Antibody Fv design against a Bradyrhizobium tetratricopeptide repeat protein

Target sequence: MAGGEYGYCLAIALKALERFDESVPLLLEQAQIVQPDAMSWFQLATAYASVGWWREAIDAYERALALDPDYAVAMFDLGGAHWNSGDAATAAEVWAAALERFPDHELSGKLRCNFSFLFSDPAAGQPGDGAR

Starting Fv, with heavy chain (HC) and light chain (LC) each numbered sequentially: VH: EVQLQESGPSLVKPSQTLSLTCSVTGDSITSDHWSWIRKFPGNKLEYMGYISGNGSTNYHPSLKSRISITRDTSKNQHYLQLSSVTTEDTATYYCANYFPDYWGEGTLVTVSA VL: DIVLTQSPATLSVTPGDSVSLSCRASQSVLDQLHWYQQKSHESPRLLIKYASTLVSGIPSRFSGSGSGTDFTLSINSVETEDFGMYFCQQQLGFKVTFGGGTKLEIK

The two are predicted to dock like this:
């Protein structure tokens, strides 16, 4: 099988050409066997999302985040996959966590502008208001 | 629980178009991909194609010139059309979801003069 | 196309026997192999996903093993409710195919 750096480059090129029936098998082999790292799972997830295989995309994004919890783009894209699959509640939970974890990220700014209705700060009282 | 139900005519004449409906309850059709699968006499299964949550379709190459899978998200339904049928298209037709791990009850479609 | 060859075509057993059903792929499908049961007059039911993961609600007497090209479904101590057809299915990428099936019947 095409593997290592050569197989990865081929899989990414096929994905960019939207040849998903050829790229997904290579990306899956890359993520499971050849180089099981967060980037490989993220690339597989984006290929699944491009064809609307939301359950597989979500699983792959979660695997990427398990390997690299600081993978900001994967976390925002995980929220997007839940949103596009119709699970707005889970999308909001994921995105709220992303906003807290990556408050200065470019994607956090866009999220606050475009989806502000999903997020609210609890009203903070005066100093000494039930200071917890 | 997700439930799927096929509906449509059980008898179709050769050269006509077979049209079936899959009605989905318990989940939105935008949340998953939805497949059509048929079982021929002799217990042979054929995966015909799918429509994804975002409306993208993929078809078995042998059917590509004759098949169309479409949807109506407001009715939570997806549809199979198979044109120019012959007696070799006689089969039990199933709709299914993801993997697939939920299947409809199936509907027998007989193609005969 | 990836061809899945199931063997044997028919397996006759007595309840209580333990059995193994084979599925061989014409090329590697990694772990992208699933097992279904179909009883008479019923729709298929998913038993095992990704070669070896037992689906919630399926009895533990069912198990799956294998990877790449050779896969096995095992039923430990067959019960009368287990008779019917068994199919393997692969979906590596988006090229979904089914095996020809194995009929499990009472001896």
């Amino acid at each position: 099988m095409a593997g290592g750096e050569y197989g990865y480059c081929l899989a990414i090129a096929l994905k960019a050409l939207e040849r998903f029936d050829e790229s997904v098998p290579l990306l899956l082999e890359q993520a499971q066997i050849v180089q099981p790292d967060a980037m490989s799972w993220f690339q597989l997830a984006t290929a699944y999302a491009s064809v609307g295989w939301w359950r597989e995309a979500i699983d792959a994004y979660e695997r990427a985040l398990a390997l690299d919890p600081d993978y900001a783009v994967a976390m925002f894209d995980l929220g997007g996959a839940h949103w596009n699959s119709g699970d707005a509640a889970t999308a909001a939970e994921v995105w709220a966590a992303a906003l807290e974890r990556f408050p200065d990220h470019e994607l956090s700014g866009k999220l606050r502008c475009n989806f502000s209705f999903l997020f609210s700060d609890p009203a903070a009282g005066q100093p000494g208001d039930g200071a917890r | 629980e997700v439930q799927l139900q096929e509906s449509g005519p059980s008898l179709v004449k050769p050269s006509q178009t077979l049209s079936l409906t899959c009605s989905v309850t318990g989940d939105s059709i935008t949340s998953d991909h939805w497949s059509w699968i048929r079982k021929f006499p002799g217990n042979k299964l054929e995966y015909m194609g799918y429509i994804s949550g975002n409306g993208s379709t993929n078809y078995h190459p042998s059917l590509k010139s004759r098949i169309s899978i479409t949807r109506d998200t407001s009715k939570n339904q997806h549809y199979l059309q198979l044109s120019s049928v012959t007696t070799e298209d006689t089969a039990t037709y199933y709709c299914a979801n993801y993997f697939p791990d939920y299947w409809g009850e199936g509907t027998l479609v007989t193609v005969s003069a | 196309d990836i061809v899945l060859t199931q063997s044997p075509a028919t397996l006759s057993v007595t309840p209580g026997d333990s059995v193994s059903l084979s599925c061989r792929a014409s090329q590697s499908v990694l772990d992208q192999l699933h097992w279904y049961q179909q009883k008479s007059h019923e729709s298929p039911r998913l038993l095992i996903k990704y070669a070896s993961t037992l689906v919630s609600g399926i009895p533990s007497r069912f198990s799956g093993s294998g990877s790449g090209t050779d896969f096995t479904l095992s039923i430990n101590s067959v019960e009368t409710e287990d008779f019917g057809m068994y199919f393997c299915q692969q979906q590596l990428g988006f090229k979904v195919t089914f095996g020809g099936g194995t009929k499990l019947e009472i001896k």

All structures and outcomes here are model predictions, and none is an experimental measurement.

Candidate 1. The change is L to F at LC position 92, in CDR-L3, where the leucine rests against target P25. The candidate comes out behind the starting design in the prediction. It has no reliable pose, so the cause is uncertain, but a rigid aromatic ring may fit this helix surface less well than leucine.

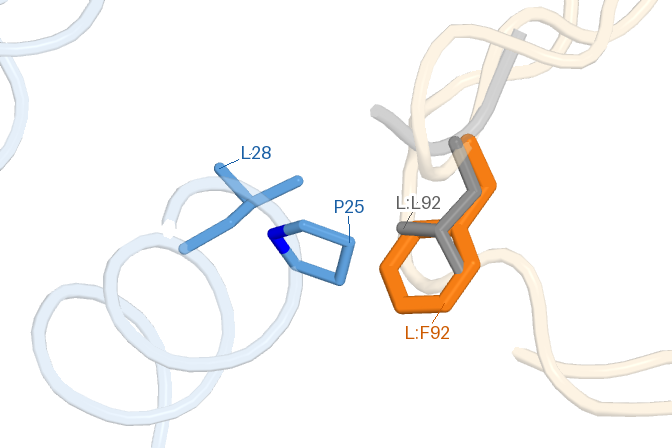
L to F at LC position 92 near target P25 and L28, with the old side chain gray, the new one orange and target residues blue. Dashes in these pictures mark polar contacts in a single prediction; the description keeps to bonds found in a majority of the models.

Candidate 2. D to M at HC position 32 (CDR-H1) is paired with L to I at LC position 30 (CDR-L1). The aspartate grazes target R55, and the leucine lies against target L28 and E29. The prediction puts this pair far behind the start, with no dependable placement. Removing a negative charge near arginine could hurt, as could branching closer to the LC backbone.

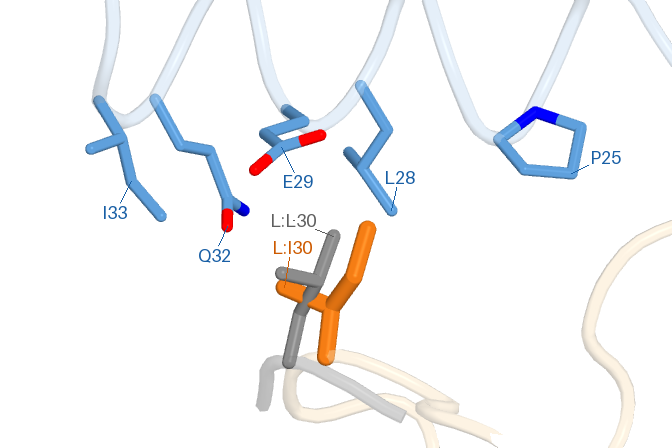
L to I at LC position 30, with target L28, E29 and Q32.

Candidate 3. The changes are N to S at HC position 54 (CDR-H2) and Y to L at HC position 98 (CDR-H3). The asparagine contacts target G52, while the tyrosine leans on target W53 and E56. Together they come out behind the start. The modelled complex is too uncertain to show which substitution matters.

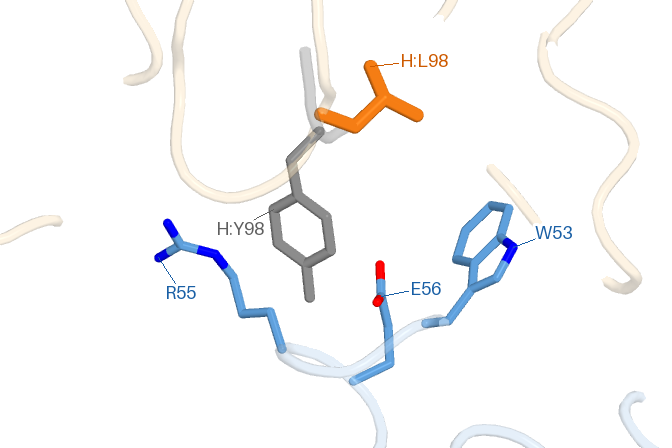
Y to L at HC position 98, with target W53, R55 and E56.

Candidate 4. This candidate combines L to F at LC position 30 with G to V at LC position 93 (CDR-L3). L30 meets target L28 and E29, and G93 just reaches target V24 and P25. It falls far behind in the prediction, and its pose is unresolved. Both changes add bulk facing the same helix, so crowding is plausible.

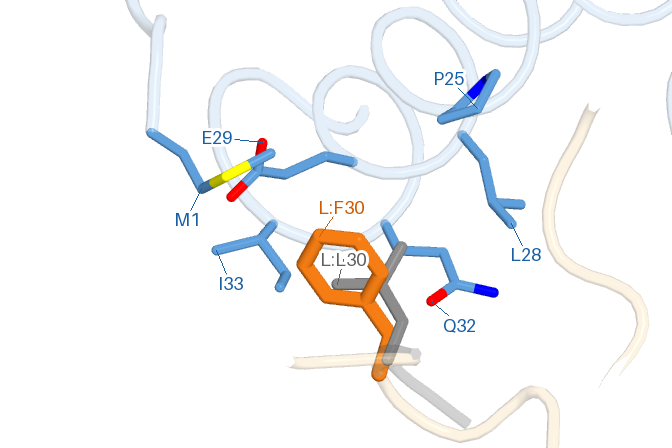
L to F at LC position 30, overlaid on the earlier design's pose, with target L28, E29 and Q32.

Candidate 5. F to N at LC position 94 replaces a CDR-L3 ring that nestles among target F20, D21, V24, V51 and W53. The result is a large step behind the start. No trustworthy pose emerges, but a short polar amide is probably a poor partner for this mostly hydrophobic patch.

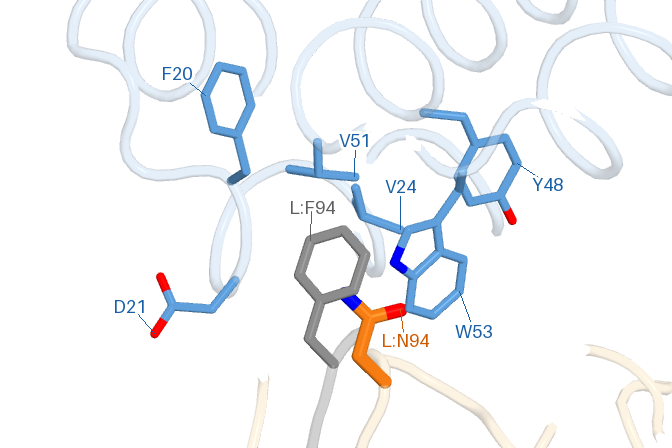
F to N at LC position 94, with target F20, V24, V51 and W53.

Candidate 6. CDR-H1 takes S to A at HC position 31 and D to Y at HC position 32. The serine touches target S85, and the aspartate sits at the edge of target R55. This candidate comes out far behind, without a settled pose. Loss of the acid near R55 is again a suspect, though the added ring or the missing serine hydroxyl could also contribute.

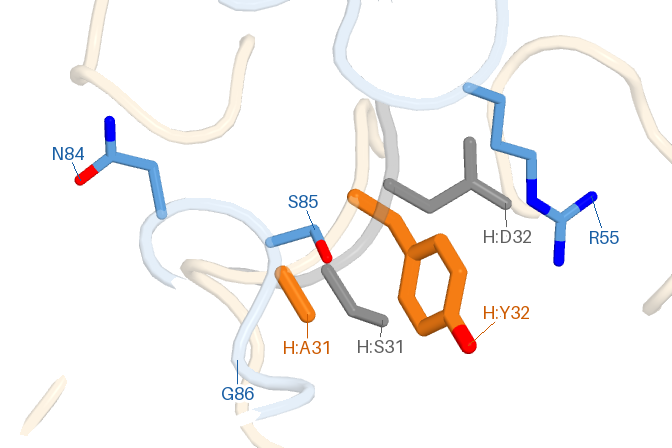
S to A at HC position 31 and D to Y at HC position 32, with target R55 and S85.

Candidate 7. Y to G at HC position 98 removes the side chain lying against target W53 and E56. The candidate comes out ahead in the prediction and becomes the current lead. The glycine only brushes target R55, while elsewhere HC N58 gains a hydrogen bond to target D21. Extra room or backbone freedom in CDR-H3 may let the Fv seat better, outweighing the lost aromatic contact.

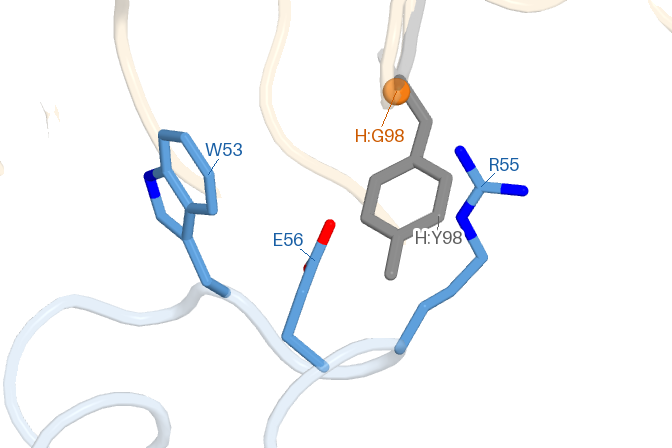
Y to G at HC position 98, with target W53, R55 and E56.

Candidate 8. H to S at HC position 33 (CDR-H1) accompanies L to Y at LC position 30. The histidine rests on target W53, and the leucine on target L28, E29 and Q32. The pair lands far behind the current lead. HC S33 hydrogen-bonds to the target G52 backbone, and LC Y30 reaches target L28, E29 and I33. The LC gains contacts with target Y48, D59 and R63, but HC D32 loses target R55 and HC N54 loses target S50 and G52. This suggests a shifted fit whose new contacts do not repay the losses around W53.

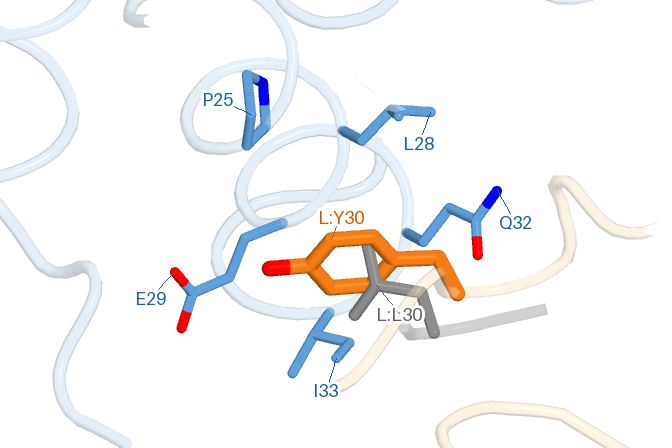
L to Y at LC position 30, with target L28, E29, Q32 and I33.

Candidate 9. The changes are Y to W at HC position 50 (CDR-H2), where tyrosine contacts target W53, and F to L at HC position 99 (CDR-H3), where phenylalanine lies along target R55. The prediction places this candidate ahead, and both changes enter the current lead. HC W50 covers target V51 as well as W53, while HC L99 only skims target R55 and E56. The broader indole may bury more hydrophobic surface, although its effect cannot be separated from the leucine's.

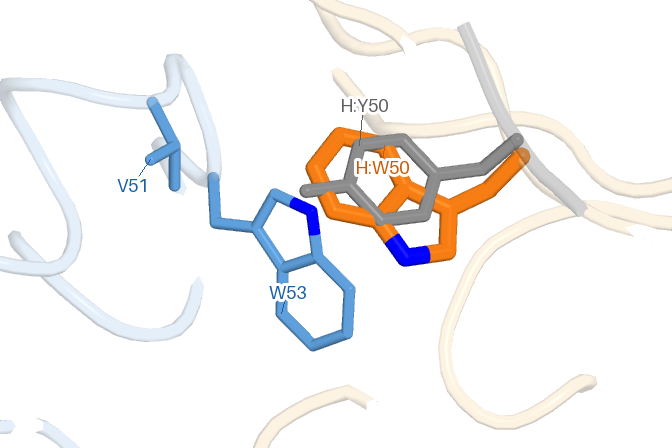
Y to W at HC position 50, with target V51 and W53.

Candidate 10. L to P at LC position 30 comes with F to Y at LC position 94. The leucine contacts target L28 and E29, and the phenylalanine occupies the patch around target F20, V24 and W53. This combination comes out behind the current lead. LC P30 gives up L28 and E29 for glancing contact with target Q32 and I33. LC Y94 stays in its patch, trading target D21 for Y48, and HC S31 picks up target S85. The cost could lie in the lost leucine packing or in placing a hydroxyl among nonpolar residues.

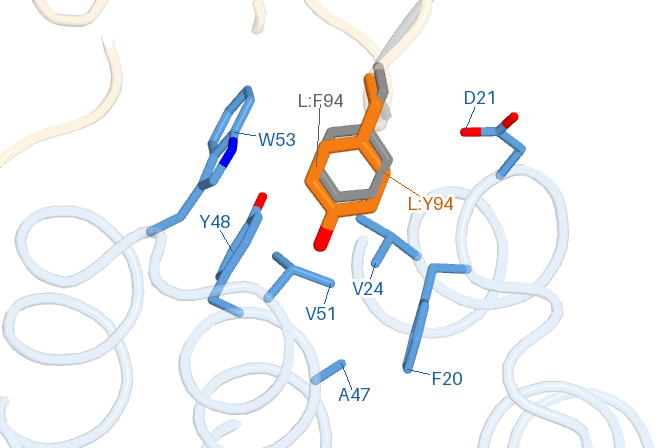
F to Y at LC position 94, with target F20, V24, Y48, V51 and W53.

Candidate 11. L to Y at LC position 30 is made alone, replacing the side chain against target L28 and E29. In the prediction it finishes behind the current lead. The tyrosine keeps those partners and adds target I33, so the contacts alone do not explain the drop. Leucine's particular shape may suit this helix, since every replacement so far appears in a candidate that falls behind.

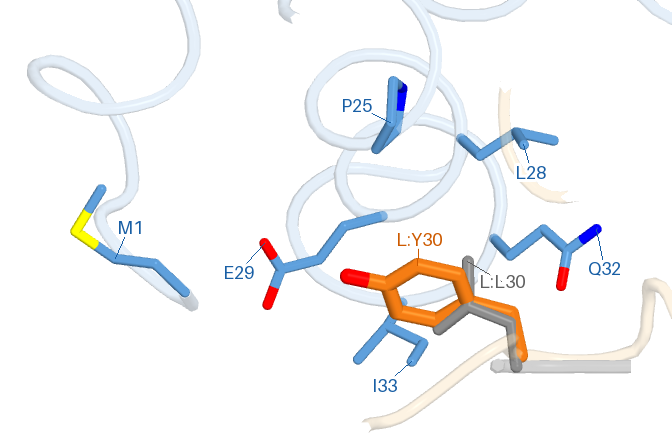
L to Y at LC position 30, with target L28, E29 and I33.

Candidate 12. S to Y at HC position 56 enlarges a CDR-H2 residue touching target V51. The candidate comes out about level with the current lead, which keeps its serine. The tyrosine retains V51 and extends to target F20. There seems to be room for a ring here, but little to gain from it.

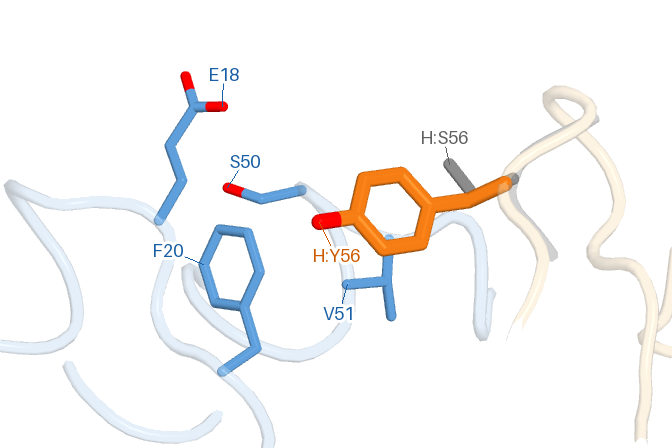
S to Y at HC position 56, with target F20 and V51.

Candidate 13. N to S at HC position 54 is now made by itself. The asparagine hydrogen-bonds to the target S50 backbone and contacts target G52. The prediction is essentially unchanged, and the asparagine stays. Serine bonds to the target V51 backbone instead, while HC T30 loses its backbone hydrogen bond to target W54. Either small polar residue can apparently serve. That points toward HC L98 as the problem in candidate 3, although the surrounding sequence differed.

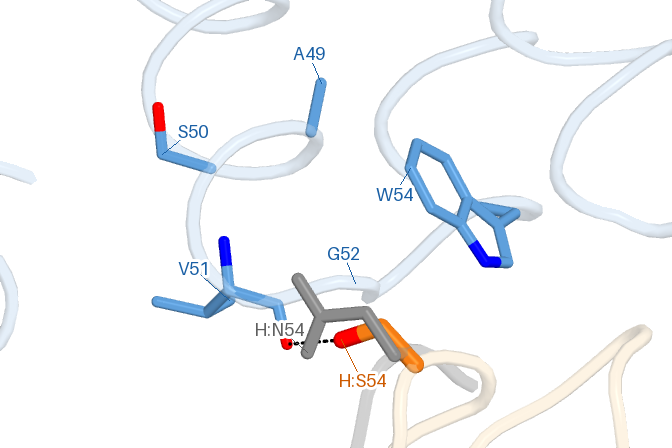
N to S at HC position 54, with target S50, V51, G52 and W54.

Candidate 14. F to L at LC position 94 swaps the ring among target F20, D21, V24, V51 and W53 for an aliphatic side chain. It roughly ties with the current lead and is not carried forward. Leucine keeps the hydrophobic partners and exchanges target D21 for Y48. Set beside the asparagine in candidate 5, this suggests that nonpolar bulk matters here more than aromaticity.

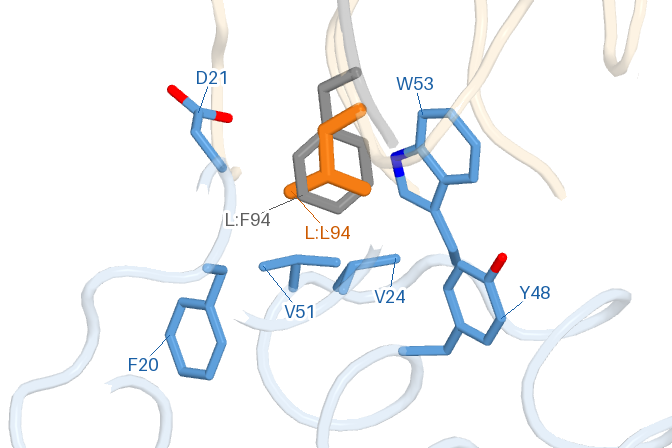
F to L at LC position 94, with target F20, V24, Y48, V51 and W53.

Candidate 15. H to F at HC position 33 is combined with S to L at HC position 52 (CDR-H2). The histidine lies against target W53, and the serine touches target G52 and hydrogen-bonds to the target V51 backbone. Far behind the current lead is where the prediction places them, with no reliable pose. Both replacements are larger and nonpolar, and either might crowd the target's G52–W53 loop.

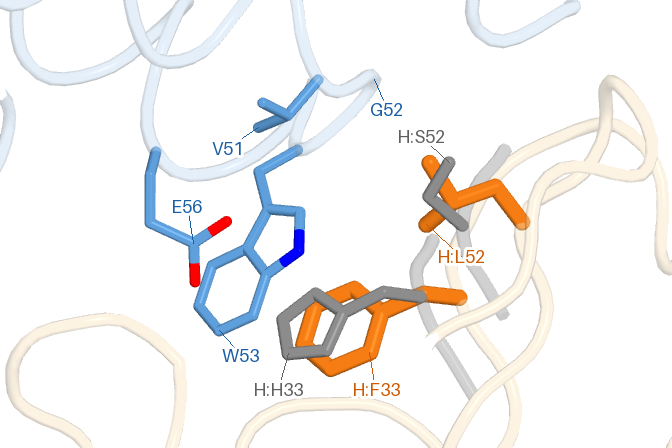
S to L at HC position 52 and H to F at HC position 33, with target V51, G52 and W53.

Candidate 16. The changes are S to G at HC position 52 and K to N at LC position 95 (CDR-L3). The serine bonds to the target V51 backbone and contacts target G52, whereas the lysine has no lasting target contact. This candidate comes out ahead and becomes the current lead, with both changes kept. HC G52 makes only light contact, and LC N95 stays clear of the target. Nearby, HC N54 gains packing against target V51 and W54 and a hydrogen bond to the target G52 backbone. Removing the serine side chain may let CDR-H2 settle closer, though an indirect contribution from the LC change remains possible.

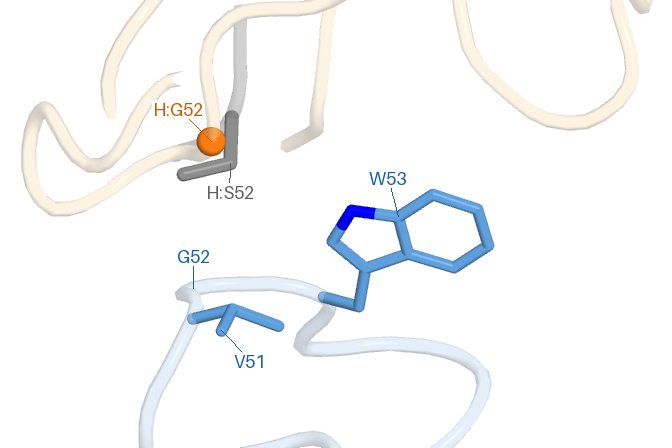
S to G at HC position 52, with target V51, G52 and W53.

Candidate 17. G to D at HC position 98 is paired with G to V at LC position 93. The HC glycine grazes target R55, and the LC glycine lightly touches target V24, P25, L28 and W53. The prediction leaves the pair behind the current lead. HC D98 forms a salt bridge with target R55, and LC V93 presses on target P25. HC D32 gains hydrogen bonds to the backbone of target W54 and R55, but both aspartates now sit near target E56, and HC N54 loses its packing on W54. Charge repulsion, or the loss of either glycine's flexibility, may outweigh the new bonds.

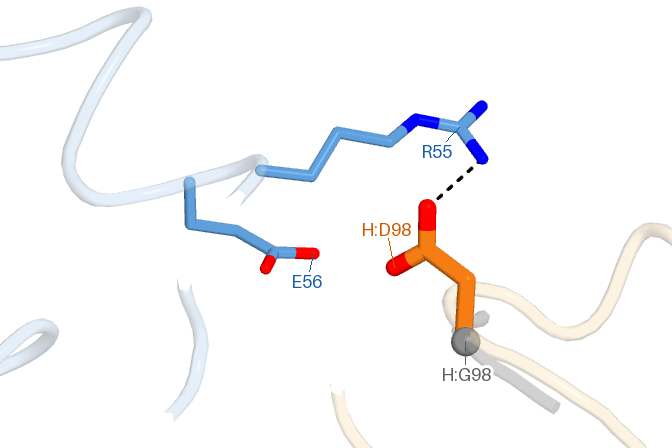
G to D at HC position 98, with target R55 and E56.

The best design overall is candidate 16, which comes out far ahead of the start and has a confidently predicted interface. It carries Y to W at HC position 50, S to G at HC position 52, Y to G at HC position 98, F to L at HC position 99 and K to N at LC position 95.

Final Fv: VH: EVQLQESGPSLVKPSQTLSLTCSVTGDSITSDHWSWIRKFPGNKLEYMGWIGGNGSTNYHPSLKSRISITRDTSKNQHYLQLSSVTTEDTATYYCANGLPDYWGEGTLVTVSA VL: DIVLTQSPATLSVTPGDSVSLSCRASQSVLDQLHWYQQKSHESPRLLIKYASTLVSGIPSRFSGSGSGTDFTLSINSVETEDFGMYFCQQQLGFNVTFGGGTKLEIK

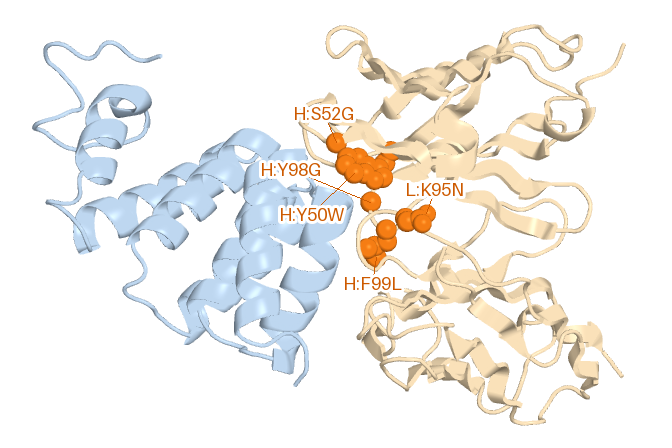
The whole final complex, with the target pale blue, the binder pale orange and side chains that differ from the start as orange spheres.

The predictions favor a binder that encloses target W53, here with HC H33, HC W50, LC Q91 and LC F94. LC position 94 needs a sizeable nonpolar side chain, F or L, for the patch that includes target F20, V24 and V51. Along the neighboring helix, leucines are preferred at LC positions 30 and 92, against target L28, E29 and P25, while LC D31 hydrogen-bonds to target Q32.

Around target S50 to G52, the favored arrangement is glycine at HC position 52 and a small polar residue at HC position 54 that can bond to the target backbone. Target R55 pairs with the acids HC D32 and D101, and glycine fares best of the residues tried at HC position 98.

The predictions argue against a small polar residue at LC position 94 and aromatic rings at LC positions 30 and 92. Less certainly, because these changes come only in pairs, they discourage replacing HC D32, HC H33 or LC G93, adding bulk at HC position 52, and placing another acid near target E56.